Nanobody designs against a mycobacterial excisionase family protein

The binder covers a surface made of a helix, a long loop and a short strand on the target, an excisionase family DNA-binding protein from Mycobacteriaceae. All structures and binding effects described here are computed, and none has been measured.

Target: MANTWLMATEAADHAKVSTWTIREAVKQGELPAYAVGRSGRQYRLRVQDVDDWMMSRAWEPEWARPQNL

Starting nanobody: EVQLVESGGGTVQPGGSLRLSCEVSGTFFTLITSGWDRQAPGKQRELVATINIRGRIDYADSVKGRFAISRDKDKNTVYLEMNNLKPEDTAVYYCDVIIDIPGEDELLVSWGQGTQVTVSS

Backbone model:
């Protein structure tokens, strides 16, 4: 496995979405995230998971995303 | 804030089994991801297993088929069943979580104090 770990901001840049979008996908369990390492308060994402996430959903621009529960 | 209490570690012979538990307590939080890391003496901490809010499970290659992660949502407890233990599994095992706290913009990460697992012949 390529060990390319991304911070939430880097994942957002990679996927060309907002950091808010990354955090929401993680909160909903749609995008895996990991508590990597023994220090810090930040989680990481694997590039492969971000790519898989983008490919497994119909891509929507943020302006088209519905405001649903 | 949340508190993590790990238990279930100990010393076993090769081929033995142990079950680790991590109870997560606190107010006003949602567990997004729960998991276990381990650190052997002189080595970097490594990911062992994770389970997220949707039930997606990931394992390190070195433990696939031998370890099983699970959780009890009613008790906010995460378990790691470790079977067919080997000397290379000897490490301090840390429970870790990614949590959502209402009113916080960012997700927070927390770790337990660790529990020792020793596999010796």
């Amino acid at each position: 496995m390529a060990n390319t770990w991304l911070m939430a901001t880097e994942a957002a840049d990679h996927a060309k979405v907002s950091t808010w979008t990354i955090r929401e996908a993680v909160k909903q369990g749609e995008l895996p995230a990991y508590a990597v390492g023994r220090s810090g308060r930040q989680y990481r994402l694997r590039v492969q998971d971000v790519d898989d996430w983008m490919m497994s959903r119909a891509w929507e621009p943020e302006w088209a995303r519905p405001q649903n529960l | 804030e949340v508190q993590l209490v790990e238990s279930g570690g100990g010393t076993v012979q090769p081929g033995g089994s142990l079950r680790l538990s991590c109870e997560v307590s606190g107010t006003f939080f949602t567990l997004i991801t729960s998991g276990w890391d381990r650190q052997a003496p002189g080595k970097q901490r490594e990911l062992v297993a994770t389970i997220n809010i949707r039930g997606r499970i990931d394992y390190a290659d070195s433990v696939k088929g031998r370890f099983a992660i699970s959780r009890d949502k009613d008790k906010n407890t995460v378990y790691l069943e470790m079977n067919n233990l080997k000397p290379e599994d000897t490490a301090v095992y840390y429970c870790d979580v990614i949590i959502d706290i209402p009113g916080e913009d960012e997700l927070l990460v927390s770790w337990g104090q660790g529990t020792q697992v020793t596999v010796s012949s």

Numbering runs sequentially along each chain. Swaps are always in the binder, and the residues they touch are the target's. Each design is built on and compared with the best design so far, and its swaps are dropped unless described as kept.

What happens with isoleucine 98 to threonine, leucine 107 to isoleucine and leucine 108 to alanine, all in CDR3? The isoleucine rests on Ala33, Tyr34 and Tyr43, leucine 107 meets Val26, Lys27 and Tyr43, and leucine 108 grazes Arg41.

Prediction: Binding is much weaker, with no reliable placement on the target. Lost nonpolar packing may be responsible, but no one swap can be blamed.

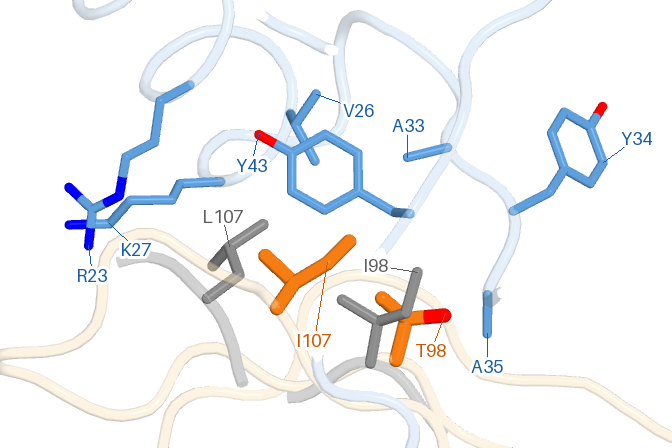
Isoleucine 98 to threonine and leucine 107 to isoleucine near the target's Val26, Tyr34 and Tyr43, with old side chains gray, new ones orange and target residues blue. Here and below, any dashes link polar atoms that lie close in one sampled model; only those that persist from model to model count as bonds in the text.

How does isoleucine 98 to proline fare alone, at the contact with Ala33, Tyr34 and Tyr43?

Prediction: It scores far below the starting design, and its position is uncertain. Proline probably fills the space poorly and may distort the backbone.

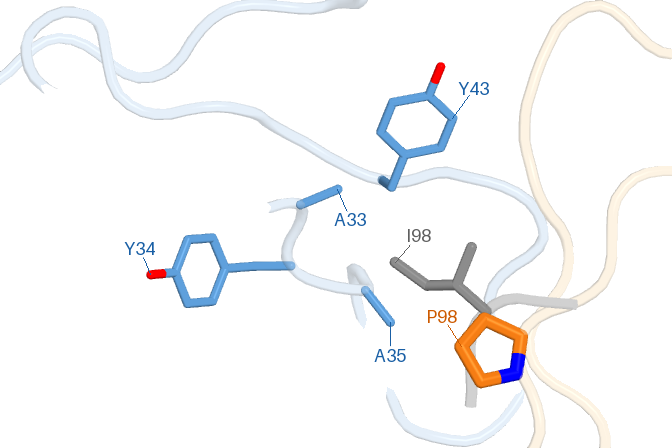
Isoleucine 98 to proline beside the target's Ala33, Tyr34 and Tyr43.

What about isoleucine 32 to valine, aspartate 58 to proline and aspartate 96 to asparagine? The original residues respectively touch Val26 and Lys27, hydrogen-bond to Tyr34, and rest on Ala35.

Prediction: This is a poorer predicted binder. All three keep their neighbors, but proline cannot make the Tyr34 hydrogen bond, one possible cause.

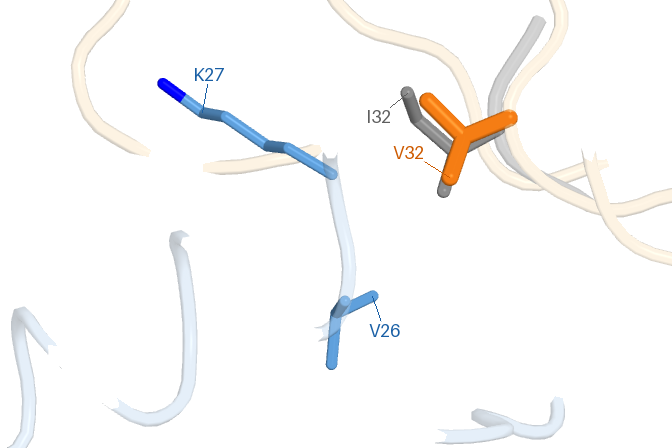
Isoleucine 32 to valine beside the target's Val26 and Lys27.

What follows from asparagine 52 to phenylalanine with aspartate 105 to glutamine? The asparagine hydrogen-bonds to the Gly29 backbone, and the aspartate's backbone bonds to Arg23.

Prediction: Binding is about the same. Both bonds disappear, perhaps offset by the ring lying against Pro32 and Tyr34 and by new contacts elsewhere.

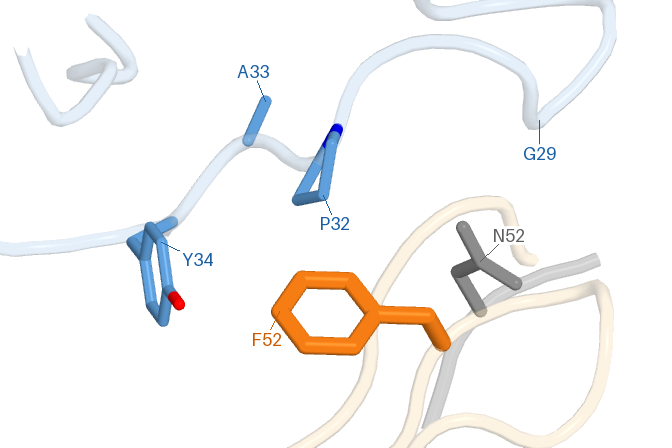
Asparagine 52 to phenylalanine near the target's Gly29, Pro32 and Tyr34.

What does aspartate 96 to tryptophan do where CDR3 touches Ala35?

Prediction: It is expected to help, and is kept. Tryptophan reaches Tyr34 as well as Ala35, and a broad ring probably suits this uncharged patch better than a carboxylate.

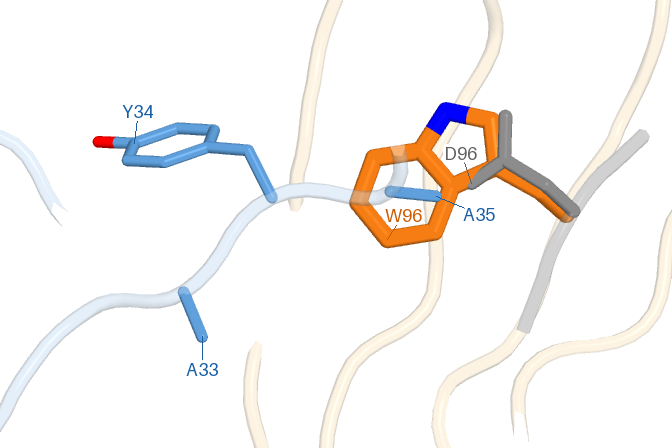
Aspartate 96 to tryptophan beside the target's Tyr34 and Ala35.

How does aspartate 105 to tryptophan compare, given the aspartate's backbone bond to Arg23?

Prediction: It scores about level. The bond survives, as it needs no particular side chain, and the binder's Val109 gains a backbone bond to Arg41 without evident benefit.

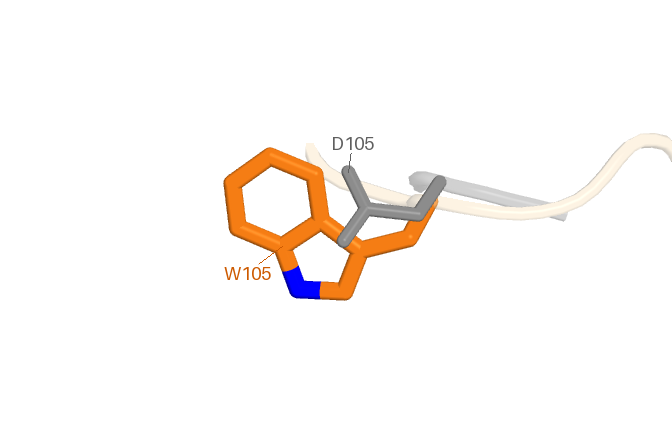
Aspartate 105 to tryptophan, with no target residue near enough to show.

What is the effect of arginine 56 to valine, at a CDR2 contact with Pro32?

Prediction: Binding is essentially unchanged. Valine makes no lasting contact, suggesting that the arginine contributes little.

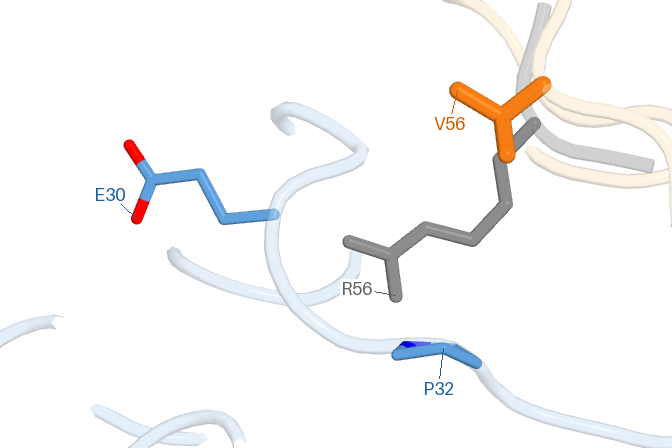
Arginine 56 to valine near the target's Glu30 and Pro32.

What if arginine 56 to valine comes with isoleucine 98 to phenylalanine and valine 109 to glutamine? The arginine meets Pro32, the isoleucine Ala33, Tyr34 and Tyr43, and the valine Ala35 and Arg41 through Tyr43.

Prediction: The combination greatly impairs binding and yields no dependable complex. Since the swap at 56 is neutral alone, suspicion falls on bulk at 98 or polarity at 109.

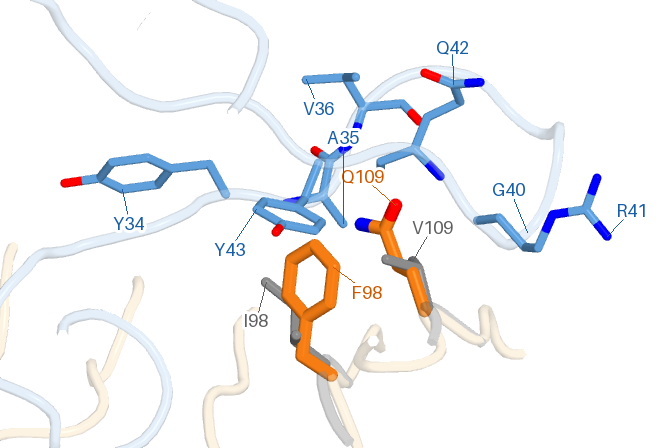
Valine 109 to glutamine and isoleucine 98 to phenylalanine, overlaid on the earlier pose near the target's Tyr34, Ala35 and Tyr43.

How does glutamate 104 to aspartate fare, at a position with no lasting target contact?

Prediction: It makes little difference. The shorter side chain keeps its charge and also stays clear of the target.

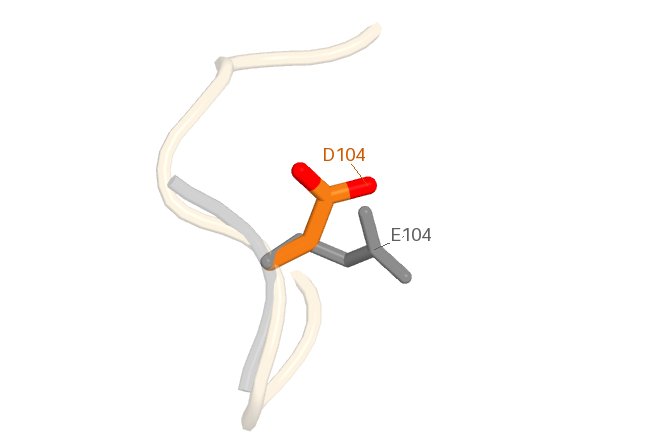
Glutamate 104 to aspartate, with no target residue in range.

What comes of isoleucine 32 to proline, tryptophan 96 to phenylalanine and leucine 108 to valine? The outgoing residues touch Val26 and Lys27, Tyr34 and Ala35, and Arg41, respectively.

Prediction: This design scores far below the best so far and cannot be placed with confidence. Every side chain shrinks and proline may bend CDR1, but these effects cannot be separated.

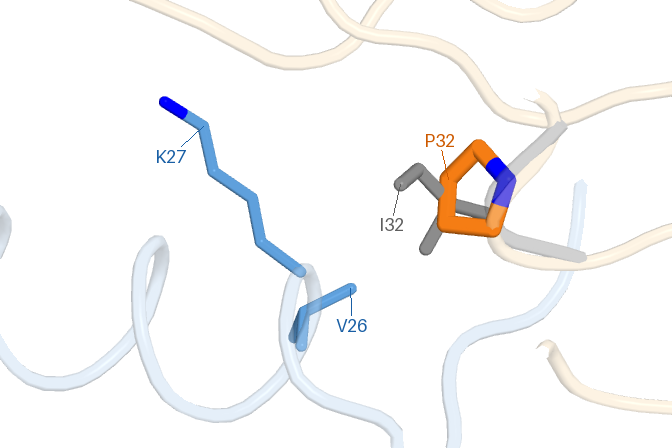
Isoleucine 32 to proline, overlaid on the earlier pose beside the target's Val26 and Lys27.

What does leucine 108 to tryptophan do at the contact with Arg41?

Prediction: Binding stays about level. The larger side chain also leans on Arg41 and finds no new partner.

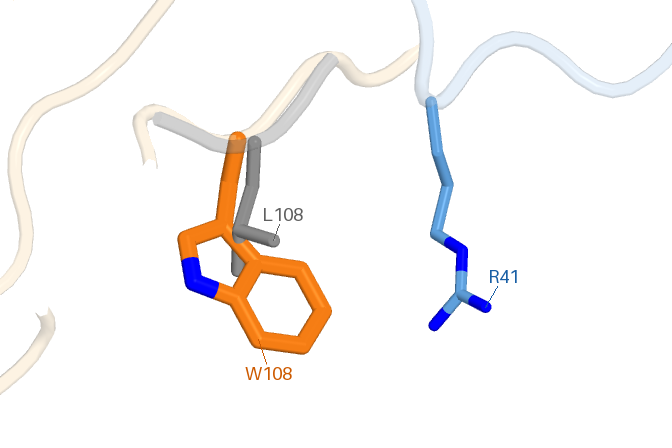
Leucine 108 to tryptophan beside the target's Arg41.

What about serine 110 to alanine, where the serine has no regular target contact?

Prediction: The effect is negligible. Alanine also stays off the target, though the binder's Glu106 now lies against Arg23.

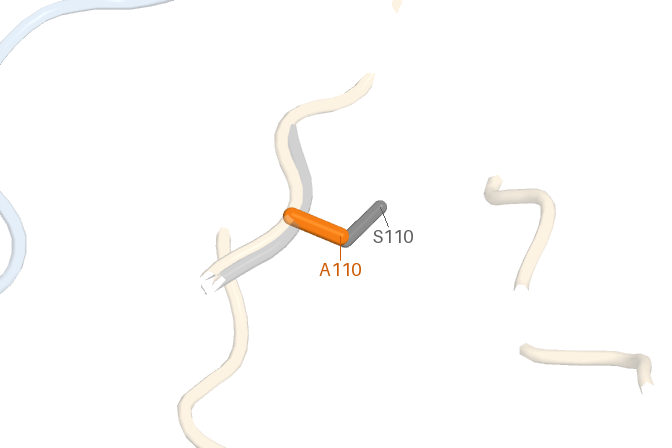
Serine 110 to alanine, with no target residue close enough to draw.

How do isoleucine 32 to threonine and glutamate 106 to histidine fare together? The isoleucine covers Val26 and Lys27, and the glutamate forms a salt bridge with Arg23.

Prediction: Binding is far weaker. Threonine keeps Lys27 but loses Val26, and histidine only brushes Arg23. Either the nonpolar contact or the charge pair could be the costly loss.

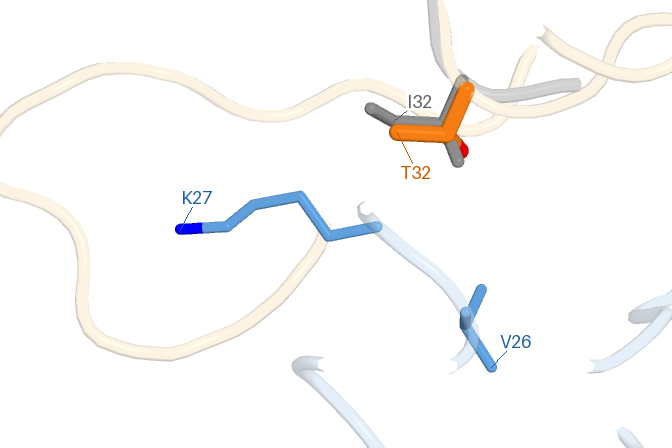
Isoleucine 32 to threonine beside the target's Val26 and Lys27.

What results from threonine 33 to glutamate, isoleucine 53 to glutamate and isoleucine 98 to tryptophan? The threonine grazes Ala33, isoleucine 53 skims Lys27 through Gly29, and isoleucine 98 sits on Ala33, Tyr34 and Tyr43.

Prediction: This is a much poorer predicted binder, with no trustworthy pose. Crowding at 98 or the added charges could explain it.

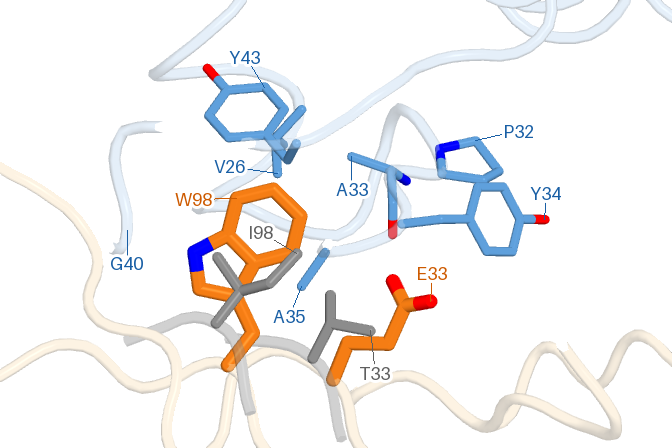
Isoleucine 98 to tryptophan and threonine 33 to glutamate near the target's Ala33, Tyr34 and Tyr43.

What happens with asparagine 52 to leucine and valine 109 to isoleucine? The asparagine bonds to the Gly29 backbone, while the valine meets Ala35 and Arg41 through Tyr43.

Prediction: The pair is expected to hurt. Leucine trades the bond for contact with Pro32, and isoleucine keeps the valine's neighbors. The design with phenylalanine at 52 loses that bond without penalty, so the contacts leave the cause unclear.

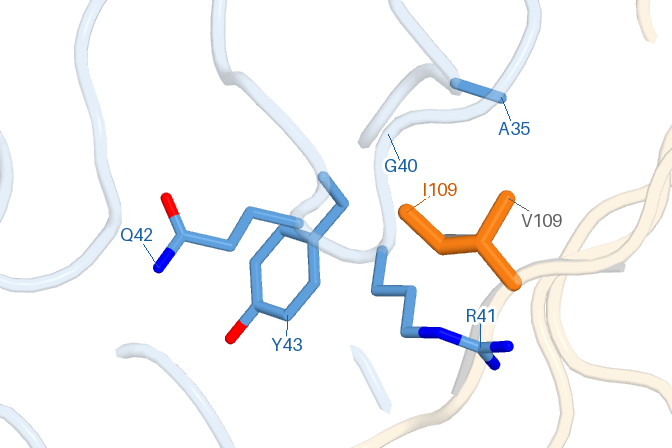
Valine 109 to isoleucine near the target's Ala35, Arg41 and Tyr43.

What is the effect of leucine 108 to aspartate, where the leucine rests on Arg41?

Prediction: It scores about the same. Aspartate adds a salt bridge to Arg41, but water may compete for this charge pair and cancel the gain.

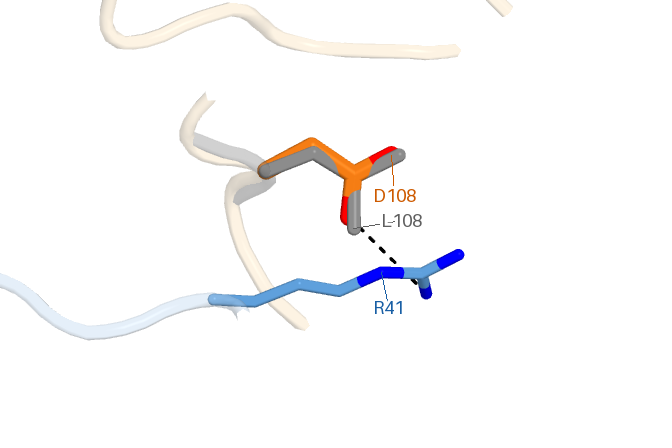
Leucine 108 to aspartate beside the target's Arg41.

How do aspartate 58 to histidine and valine 109 to phenylalanine compare? The aspartate hydrogen-bonds to Tyr34, and the valine touches Ala35 and Arg41 through Tyr43.

Prediction: Together they severely impair binding. Histidine bonds to Arg46 instead, while phenylalanine leaves Tyr43 and spreads onto Arg38 through Gly40. The new contacts apparently cannot replace those with the tyrosines.

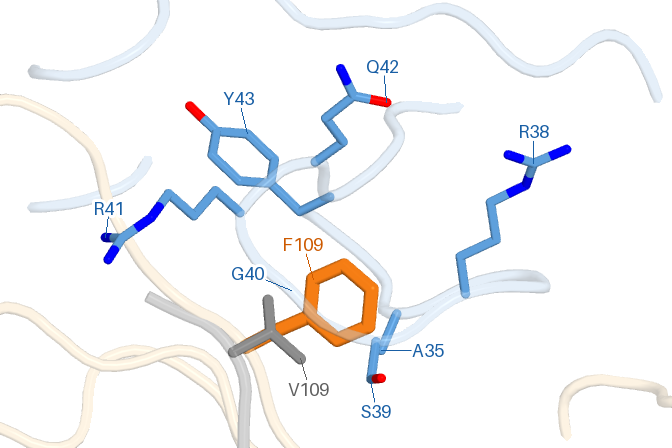
Valine 109 to phenylalanine near the target's Ala35, Arg38, Gly40 and Tyr43.

What follows from glutamate 104 to aspartate, aspartate 105 to glutamate and glutamate 106 to aspartate? Residue 104 has no lasting contact, 105 bonds through its backbone to Arg23, and 106 forms a salt bridge with Arg23.

Prediction: Binding is stronger, and all three swaps are kept. Residue 104 stays free and 105 loses its bond, but the binder's Asp106 retains the salt bridge and adds packing and a hydrogen bond with Tyr43. The shorter acid may fit better there, though it is not tested alone.

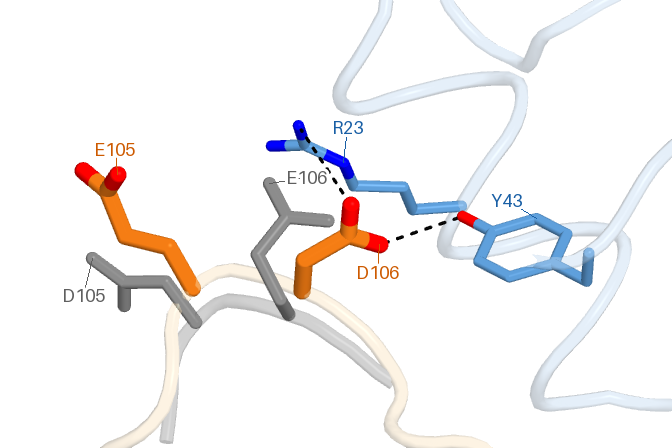
Glutamate 106 to aspartate and aspartate 105 to glutamate near the target's Arg23 and Tyr43.

What about phenylalanine 28 to serine with leucine 108 to tryptophan? Neither original residue now touches the target consistently.

Prediction: The pair improves binding and is kept. Serine stays off the target, while tryptophan lies on Gly40 and Arg41. The binder's Asp104, Asp106 and Leu107 also engage Arg41, although its Ile98 and Val109 shed some contacts. The same tryptophan is neutral in an earlier design, so the gain may depend on the altered acidic residues or on the serine.

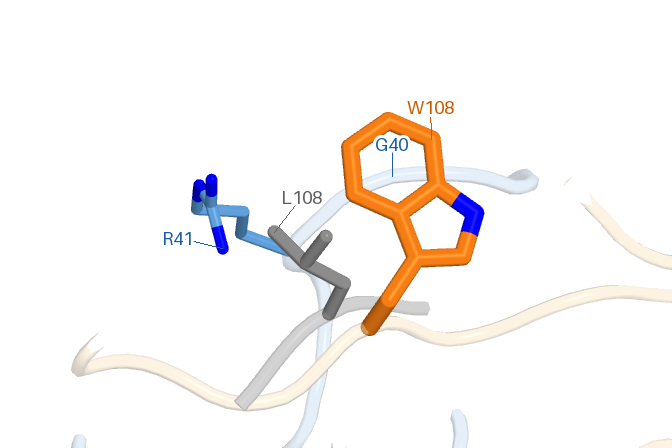
Leucine 108 to tryptophan beside the target's Gly40 and Arg41.

This design is the best overall, carrying Ser28, Trp96, Asp104, Glu105, Asp106 and Trp108. Its predicted binding is much stronger than the starting nanobody's, with moderate confidence in the modelled interface.

Final nanobody: EVQLVESGGGTVQPGGSLRLSCEVSGTSFTLITSGWDRQAPGKQRELVATINIRGRIDYADSVKGRFAISRDKDKNTVYLEMNNLKPEDTAVYYCWVIIDIPGDEDLWVSWGQGTQVTVSS

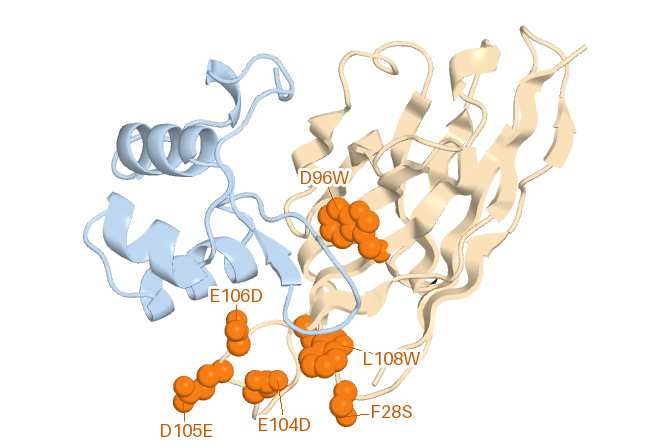
The final complex, with the target pale blue, the binder pale orange and changed side chains as orange spheres.

The predictions favor nonpolar cover for the target's Val26, Ala33, Tyr34, Ala35 and Tyr43. The binder supplies it through Ile32, Trp96, Ile98, Leu107 and Val109, with the tryptophan the only gain traced to a single swap. Around this core, they favor keeping the binder's Asp58 bonded to Tyr34 and an acid at 106 near Arg23 and Tyr43. The binder's Asp104 and Trp108 engage Arg41 in the best design, though neither helps alone, and positions 56, 105, 108 and 110 tolerate the single swaps tried.

The clearest thing to avoid is proline at binder position 98. Other replacements there, and changes at 32, 58 or 109, appear only in poorer predicted binders, but always alongside other swaps, so their individual costs remain uncertain.